An arginine on one helix of the target, a methyltransferase FkbM domain-containing protein, met the starting minibinder in three ways: through a salt bridge, through a hydrogen bond to the binder's backbone, and by lying against a leucine. Its charged tip and long hydrocarbon stem allowed it to take both polar and nonpolar partners.

Target sequence: MPTVEHLEPLRSLAPSTIIDVGANKGQFSVAARHLFPNATIHAFEPLESERRGYRSVVAEPYKLHHQALGAVKGKAPFFVASRADSSSLLVPGKNQEVAYGVSRAKTIEVEVERLAEILDPQDLVEPVLLKLDVQGAELEVLEGAETILPAVDAVYCEMSFIELYQRQPTANKVISILDRYDFVLRGVFNISRTKPFGQTQADFLFVKETKQIT

Starting sequence of the 72-residue binder: MSALEKAIFFIVLQTDKMTDEELEEWRKVMQTVAKIKNDKEFVEMFIEKFKAFARKNGLEKQIEELEKEMAS

Predicted starting complex, target first:
Amino acid sequence: MPTVEHLEPLRSLAPSTIIDVGANKGQFSVAARHLFPNATIHAFEPLESERRGYRSVVAEPYKLHHQALGAVKGKAPFFVASRADSSSLLVPGKNQEVAYGVSRAKTIEVEVERLAEILDPQDLVEPVLLKLDVQGAELEVLEGAETILPAVDAVYCEMSFIELYQRQPTANKVISILDRYDFVLRGVFNISRTKPFGQTQADFLFVKETKQIT
Amino acid sequence: MSALEKAIFFIVLQTDKMTDEELEEWRKVMQTVAKIKNDKEFVEMFIEKFKAFARKNGLEKQIEELEKEMAS
């Protein structure tokens, strides 16, 4: 699967700063580095096994953080899935297993922090891209990012049309919080389809109305 | 997707199966390819390095897919 083709919607943004939340083993960051050789990447991945791979394949400059991002600082269970890229702060639901064959393998404890407490918006070089792929915890990441979101120029977020994780927030709630920071939906890309459900997930691009009266 | 991009993607998918030594070897190569991805000789050397790794690790189908891309 070509990851650079999945990033084609981001080419015109040409970000200088990329915040890669749910970085896994670097699949997004490698493709982003290929397209944007000089961008600084702030990557967040709670699983050490995934961070080990990330460091091996993603070229600098980057900072790799071990915290899961959320609304409230603390320690929390993190549900390691049978596929590591499906791991989450949320418990996999019935539809996740039916659609993708993903089941819970184990639970570990991770540090949770607010994005607002880790990054200083004055240190972010524009344009700033926020990439969210945290398997259902996207709303909580955004709720913890109140000082960062004003400095962000685009959000690229994988969202689900059906509940894949228990108590996963709806796409409407994620859209609503982004609207409060003047983000508008600009496109939907890379639609995932499954036999029992049809369209299940997609990548959503949000941009600020920088050329319009606010 | 270019042959280089496919080779890089296949390496990313294998990192959870690599030894620390293999991870460090690929880390050095990945830093270099990010800087000089348009150097034709370097790209060819990178692809040959991937093929050698792939043969050692039972990734012959991935080699075939890569070679099909290079031929088209």

All structures and effects on binding were computed rather than measured, and reflected a prediction model's assessment of the interface. The binder's first helix ran past target Lys25, Gln27 and Val57, while its second followed target Arg52, Ser56 and Val57. Every substitution was made in the binder, and each mutant was compared with the parent sequence, meaning the best design up to that point.

The first mutant was V12K/Q31E. Binder Val12 had rested against target Lys25, Gln27 and Val57, while Gln31 had touched target Ala59 and hydrogen-bonded to the backbone of Glu60. The predicted effect was strongly negative, and the parent sequence was kept. No reliable binding arrangement emerged. A lysine beside target Lys25 could have caused charge repulsion, although the glutamate may also have contributed.

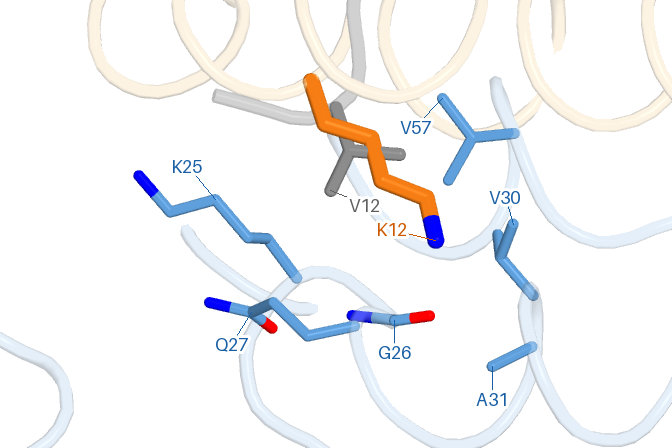
V12K laid onto the earlier pose near target Lys25, Gln27 and Val57, with the old side chain gray, the new one orange and target residues blue. In every panel, a dashed line is a polar contact in that particular model; the description keeps to bonds found in a majority of the models.

In F9N/L13Q, two hydrophobic residues of the binder's first helix became amides. Phe9 had lain against target Met1, and Leu13 had only grazed target Lys25. Computed binding went up, making this the parent sequence. Asn9 still met target Met1, Gln13 brushed Met1 and Lys25, and binder Val12 gained contact with Met1. Polar groups may have suited these peripheral positions, but the two substitutions could not be credited separately.

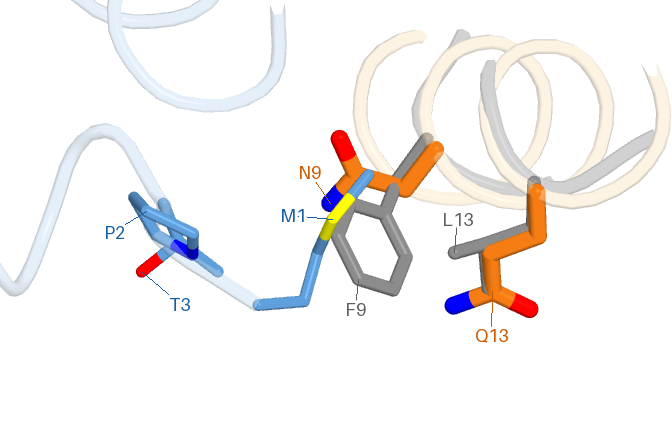
F9N and L13Q with target Met1, Pro2 and Thr3.

R27N/A34V altered the second helix. Binder Arg27 had leaned on target Ser56, with a hydrogen bond joining their backbones, whereas Ala34 had made only glancing contact with target Ala59. The modelled interface deteriorated sharply, and the pair was dropped. The binder could no longer be placed with confidence. Asparagine and valine both favor helices less than the residues they replaced, so the helix itself may have suffered.

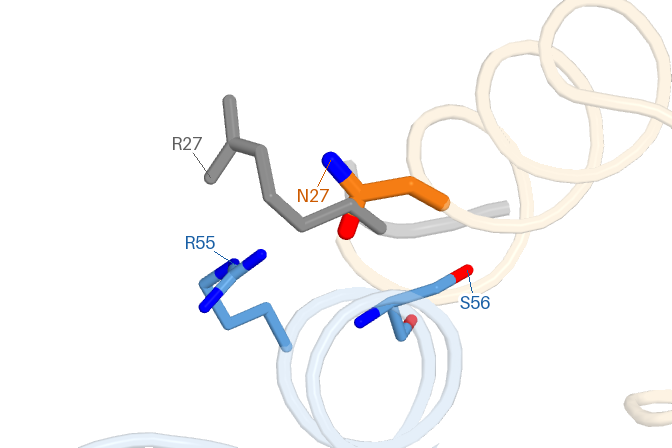
R27N superimposed on the earlier pose, beside target Arg55 and Ser56.

The mutant M18Q/R27K changed binder Met18, a loop residue whose backbone had hydrogen-bonded to target Arg52, along with Arg27, the partner of target Ser56. It was expected to reduce affinity greatly and was not retained. With no dependable complex to inspect, the cause remained uncertain. Keeping a positive charge at position 27 was not enough, at least with a more polar residue in the loop.

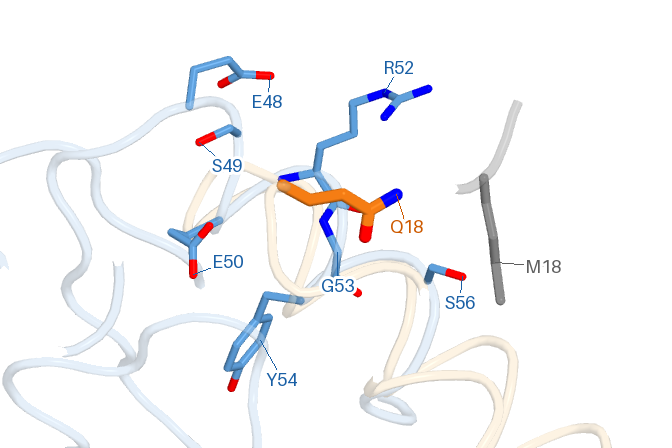
M18Q laid onto the earlier pose, with target residues including Glu50, Arg52 and Gly53.

D20W/R27T replaced binder Asp20, which had formed the salt bridge with target Arg52, and again changed Arg27 opposite target Ser56. Computed binding went down steeply, leaving the parent sequence in place. The mutant had no convincing docked position. Tryptophan could not supply the lost negative charge, and the branched threonine may have strained the helix.

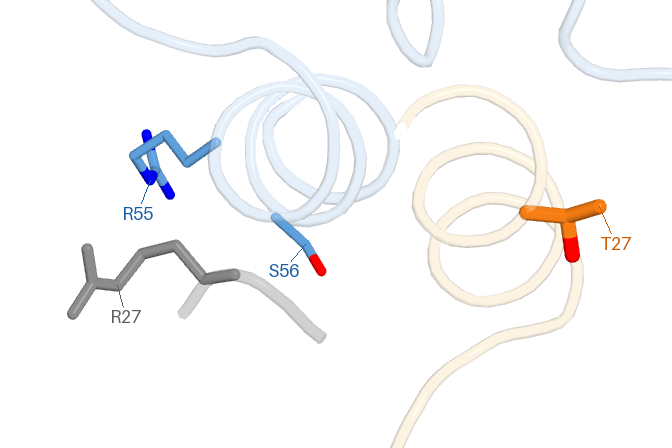
R27T overlaid on the earlier pose, next to target Arg55 and Ser56.

Two side chains were shortened in V12A/D20S. Binder Val12 had nestled among target Met1, Lys25, Gln27 and Val57, and Asp20 had paired with target Arg52. The predicted effect was negative and large, so neither substitution was kept. The binder's placement became uncertain, plausibly because it gave up nonpolar packing on one helix and a charge pair on the other.

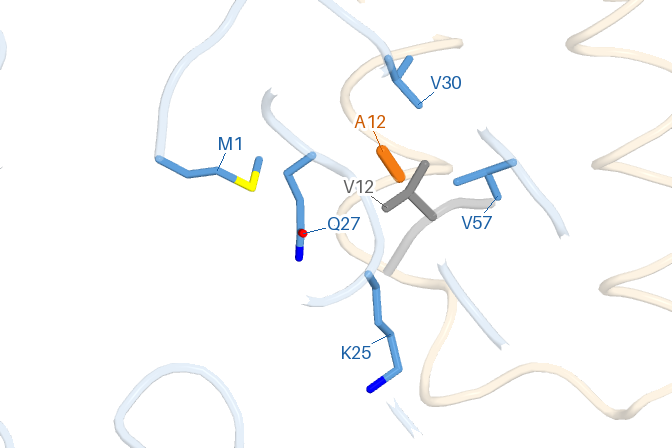
V12A among target Met1, Lys25, Gln27, Val30 and Val57.

The single substitution I36A trimmed a binder loop residue that had no lasting contact with the target. The modelled interface improved greatly, and the mutant became the parent sequence. Ala36 made no steady contact either, and binder Gln31 lost a hydrogen bond to the backbone of target Val58. The contacts did not explain the gain; perhaps the smaller residue let the loop and its flanking helices settle differently.

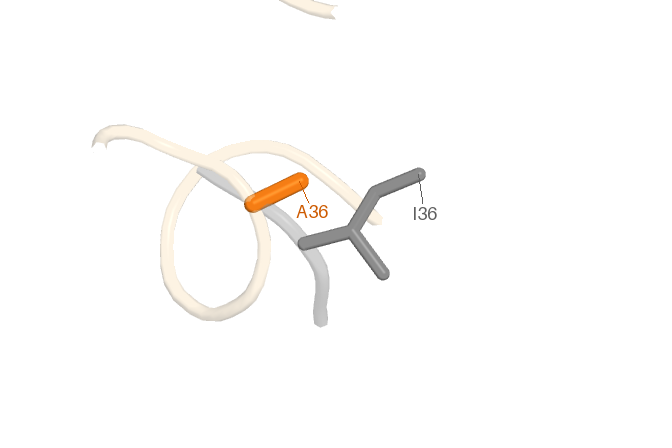
I36A, with no target residue near enough to be drawn.

Next came D16T/R27L. Binder Asp16 had formed a salt bridge with target Lys25, and Arg27 still lay against target Ser56. A large fall in computed binding ruled out the pair. The binder adopted a different pose in which neither Thr16 nor Leu27 consistently reached the target. Losing the charge pair was a plausible cause, but its effect could not be separated from that of the leucine.

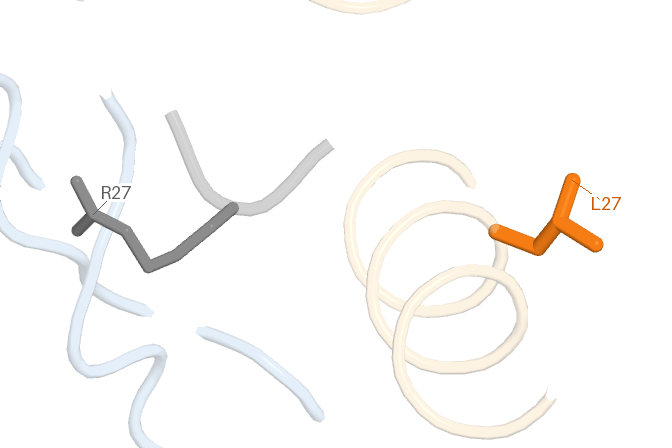
R27L with the old binder laid onto the new pose and no target residue within drawing range.

I11V/R27A combined a change at binder Ile11, which had skimmed target Val57, with another at Arg27 beside target Ser56. The predicted effect was negative, and the parent sequence stood. Val11 still skimmed Val57, and Ala27 preserved both the packing and the backbone hydrogen bond with Ser56, so the contacts left the decline unexplained. Those interactions evidently did not require an arginine, and alanine's preference for helices may have helped maintain them.

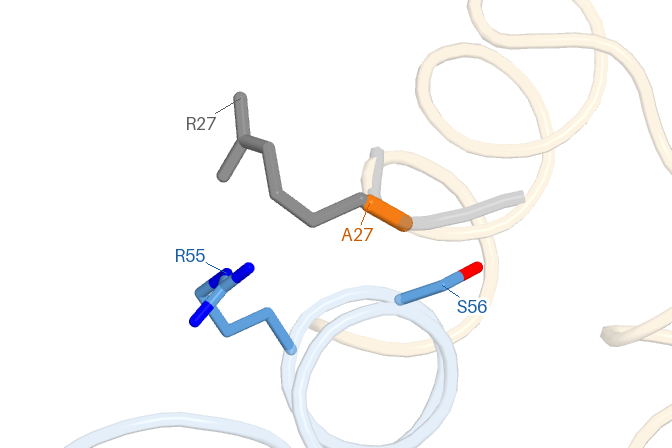
R27A alongside target Arg55 and Ser56.

In V12S/L23E, polar residues replaced binder Val12, the neighbor of target Met1, Lys25, Gln27 and Val57, and Leu23, which had rested on target Arg52 and Ser56. The modelled interface deteriorated severely, and the mutant was set aside. No trustworthy pose was found. Glutamate might in principle have paired with Arg52, but the result suggested that nonpolar packing at one or both positions mattered more.

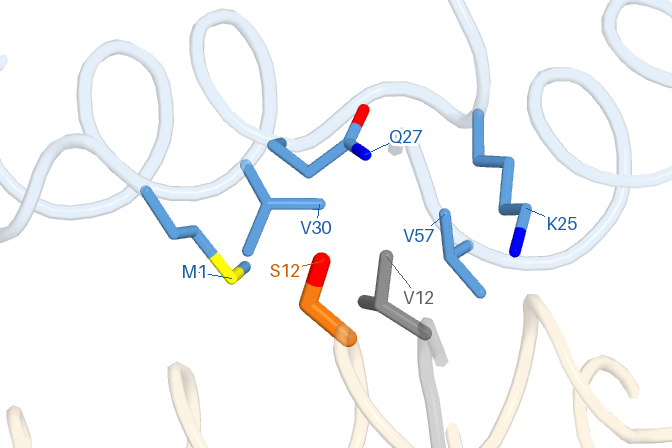
V12S laid onto the earlier pose, near target Met1, Lys25, Gln27 and Val57.

D20V changed only the binder aspartate that had paired with target Arg52. This substitution was expected to reduce affinity substantially and was discarded. Val20 had no steady target contact, and the binder shifted, losing the packing of its Thr15 on target Gly53 and the hydrogen bond from its Met18 backbone to Arg52. The salt bridge therefore seemed to hold neighboring contacts in register, consistent with the earlier mutants carrying tryptophan or serine here.

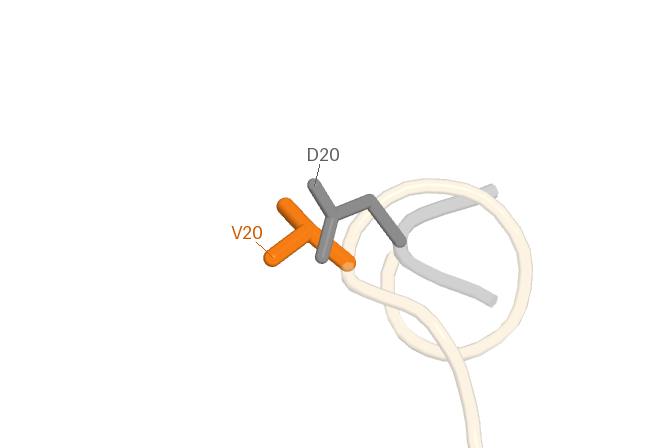
D20V with the old binder superimposed on the new pose and no target residue close enough to show.

M30L exchanged one hydrophobic residue for another where the binder's second helix had pressed on target Val57. Computed binding went far down, so methionine stayed. The mutant could not be docked reliably. Leucine is similar in size but branched and less flexible, and it may have been unable to fit the space occupied by the slender methionine.

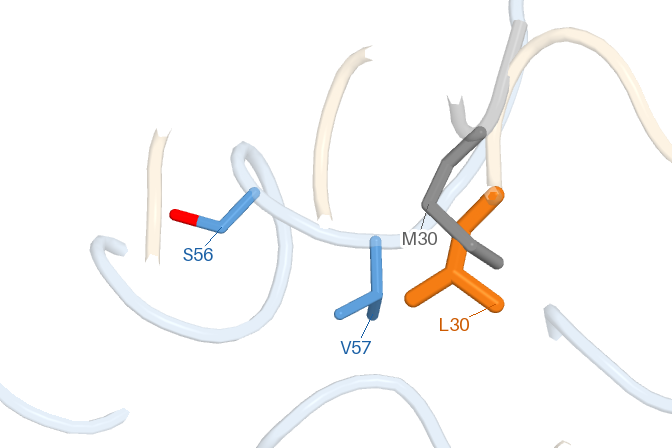
M30L beside target Ser56 and Val57.

The mutant M18L/W26Y altered binder Met18, with its backbone bond to target Arg52, and Trp26, which had scarcely reached target Ser56. It was expected to enhance affinity and became the parent sequence. Leu18 kept the backbone bond, while Tyr26 settled against target Val57. Elsewhere, binder Thr15 gained a backbone hydrogen bond to Arg52, and binder Phe42 met target Val30. The smaller aromatic ring may have allowed a closer fit, although leucine could have shared the credit.

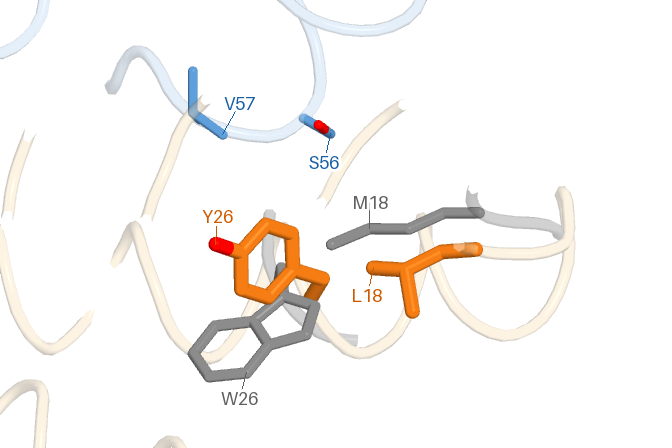
W26Y and M18L with target Ser56 and Val57.

I8Y introduced an aromatic ring into the first helix, where binder Ile8 had fitted against target Gln27, Val30 and Ala31. The predicted effect was strongly negative, and isoleucine was retained. Tyr8 touched target Met1 and Val30 in a shifted pose. Binder Leu4 and Ile11 lost their respective contacts with target His34 and Val57, and binder Asp39 came near the like-charged target Glu8. The ring was probably too bulky for this patch.

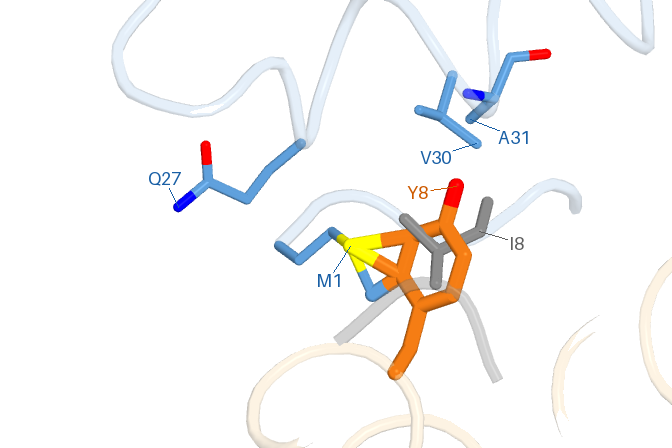
I8Y among target Met1, Gln27, Val30 and Ala31.

With Y26S, serine replaced the binder tyrosine that had lain on target Val57. The modelled interface deteriorated markedly, and the parent sequence was unchanged. Ser26 hydrogen-bonded to the backbone of target Ser56, and binder Arg27 regained a backbone bond to that residue. However, the packing of position 26 on Val57 disappeared, as did the contacts of binder Thr15 with target Arg52 and binder Phe42 with target Val30. The new hydrogen bonds apparently could not compensate for the ring and the fit it supported.

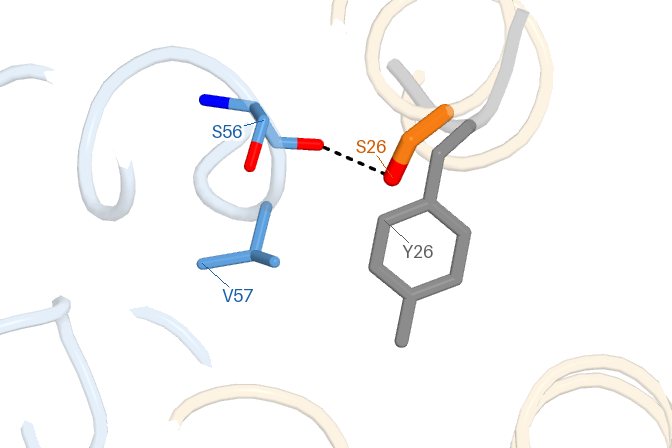
Y26S next to target Ser56 and Val57.

L18M/D39Y restored methionine at the binder position whose backbone bonded to target Arg52. It also replaced Asp39 in the third helix, which had formed a salt bridge with target Arg11 and a hydrogen bond with His34. Computed binding went down, and the pair was not adopted. Met18 kept the backbone bond, but Tyr39 merely rested on His34. Binder Leu4 lost contact with that histidine, and binder Thr15 lost its bond to Arg52. The missing polar interactions of Asp39 offered a likely explanation, though the reversion may have contributed.

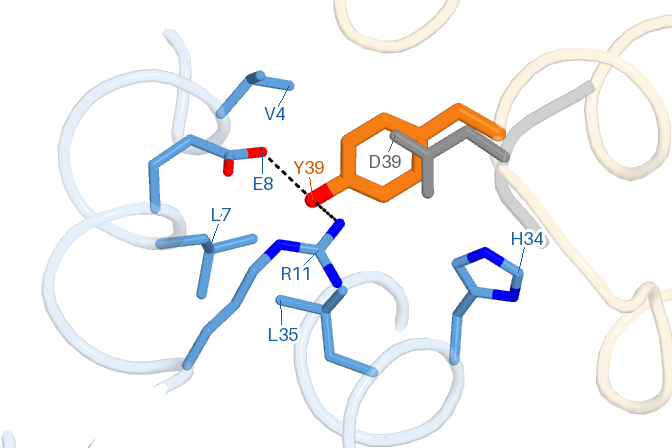
D39Y with target residues including Leu7, Glu8, Arg11 and His34.

The best design overall carried F9N/L13Q/M18L/W26Y/I36A. Its interface was confidently modelled, and its predicted binding was far better than that of the starting design.

Final sequence: MSALEKAINFIVQQTDKLTDEELEEYRKVMQTVAKAKNDKEFVEMFIEKFKAFARKNGLEKQIEELEKEMAS

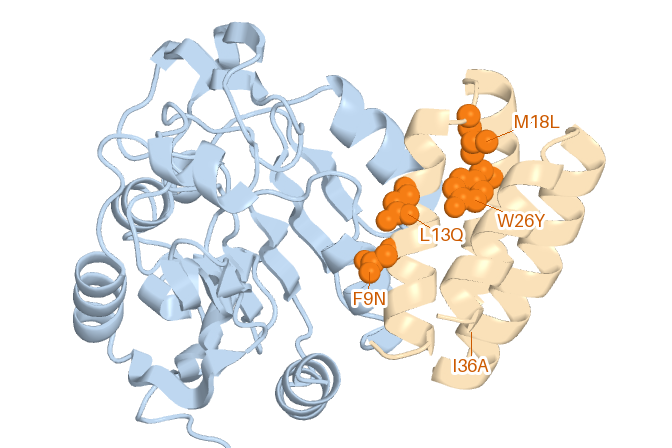
The whole final complex, with the target pale blue, the binder pale orange and side chains differing from the start as orange spheres.

Against this target, the predictions favored a closely fitted nonpolar surface bordered by acidic residues. Binder Asp20, Asp16 and Asp39 paired with target Arg52, Lys25 and Arg11, respectively, with the clearest evidence for Asp20, the only one changed alone. Target Arg52 also engaged the backbones of binder Thr15 and Leu18 and lay against Leu23. Around target Val57, the preferred binder residues were Ile11, an aromatic Tyr26 and a flexible Met30. The patch spanning target Lys25 to Ala31 suited the compact, branched Ile8 and Val12, supported by binder Phe42.

The predictions disfavored a bulky ring at binder position 8, loss of the acid at 20, a small polar residue at 26 and leucine at 30. Every mutant lacking Val12 or Arg27 also fared worse, although each carried a second substitution. Away from the center of the interface, the models favored the pair of amides at positions 9 and 13, and alanine in the loop at 36, whose large predicted benefit came without any steady contact with the target.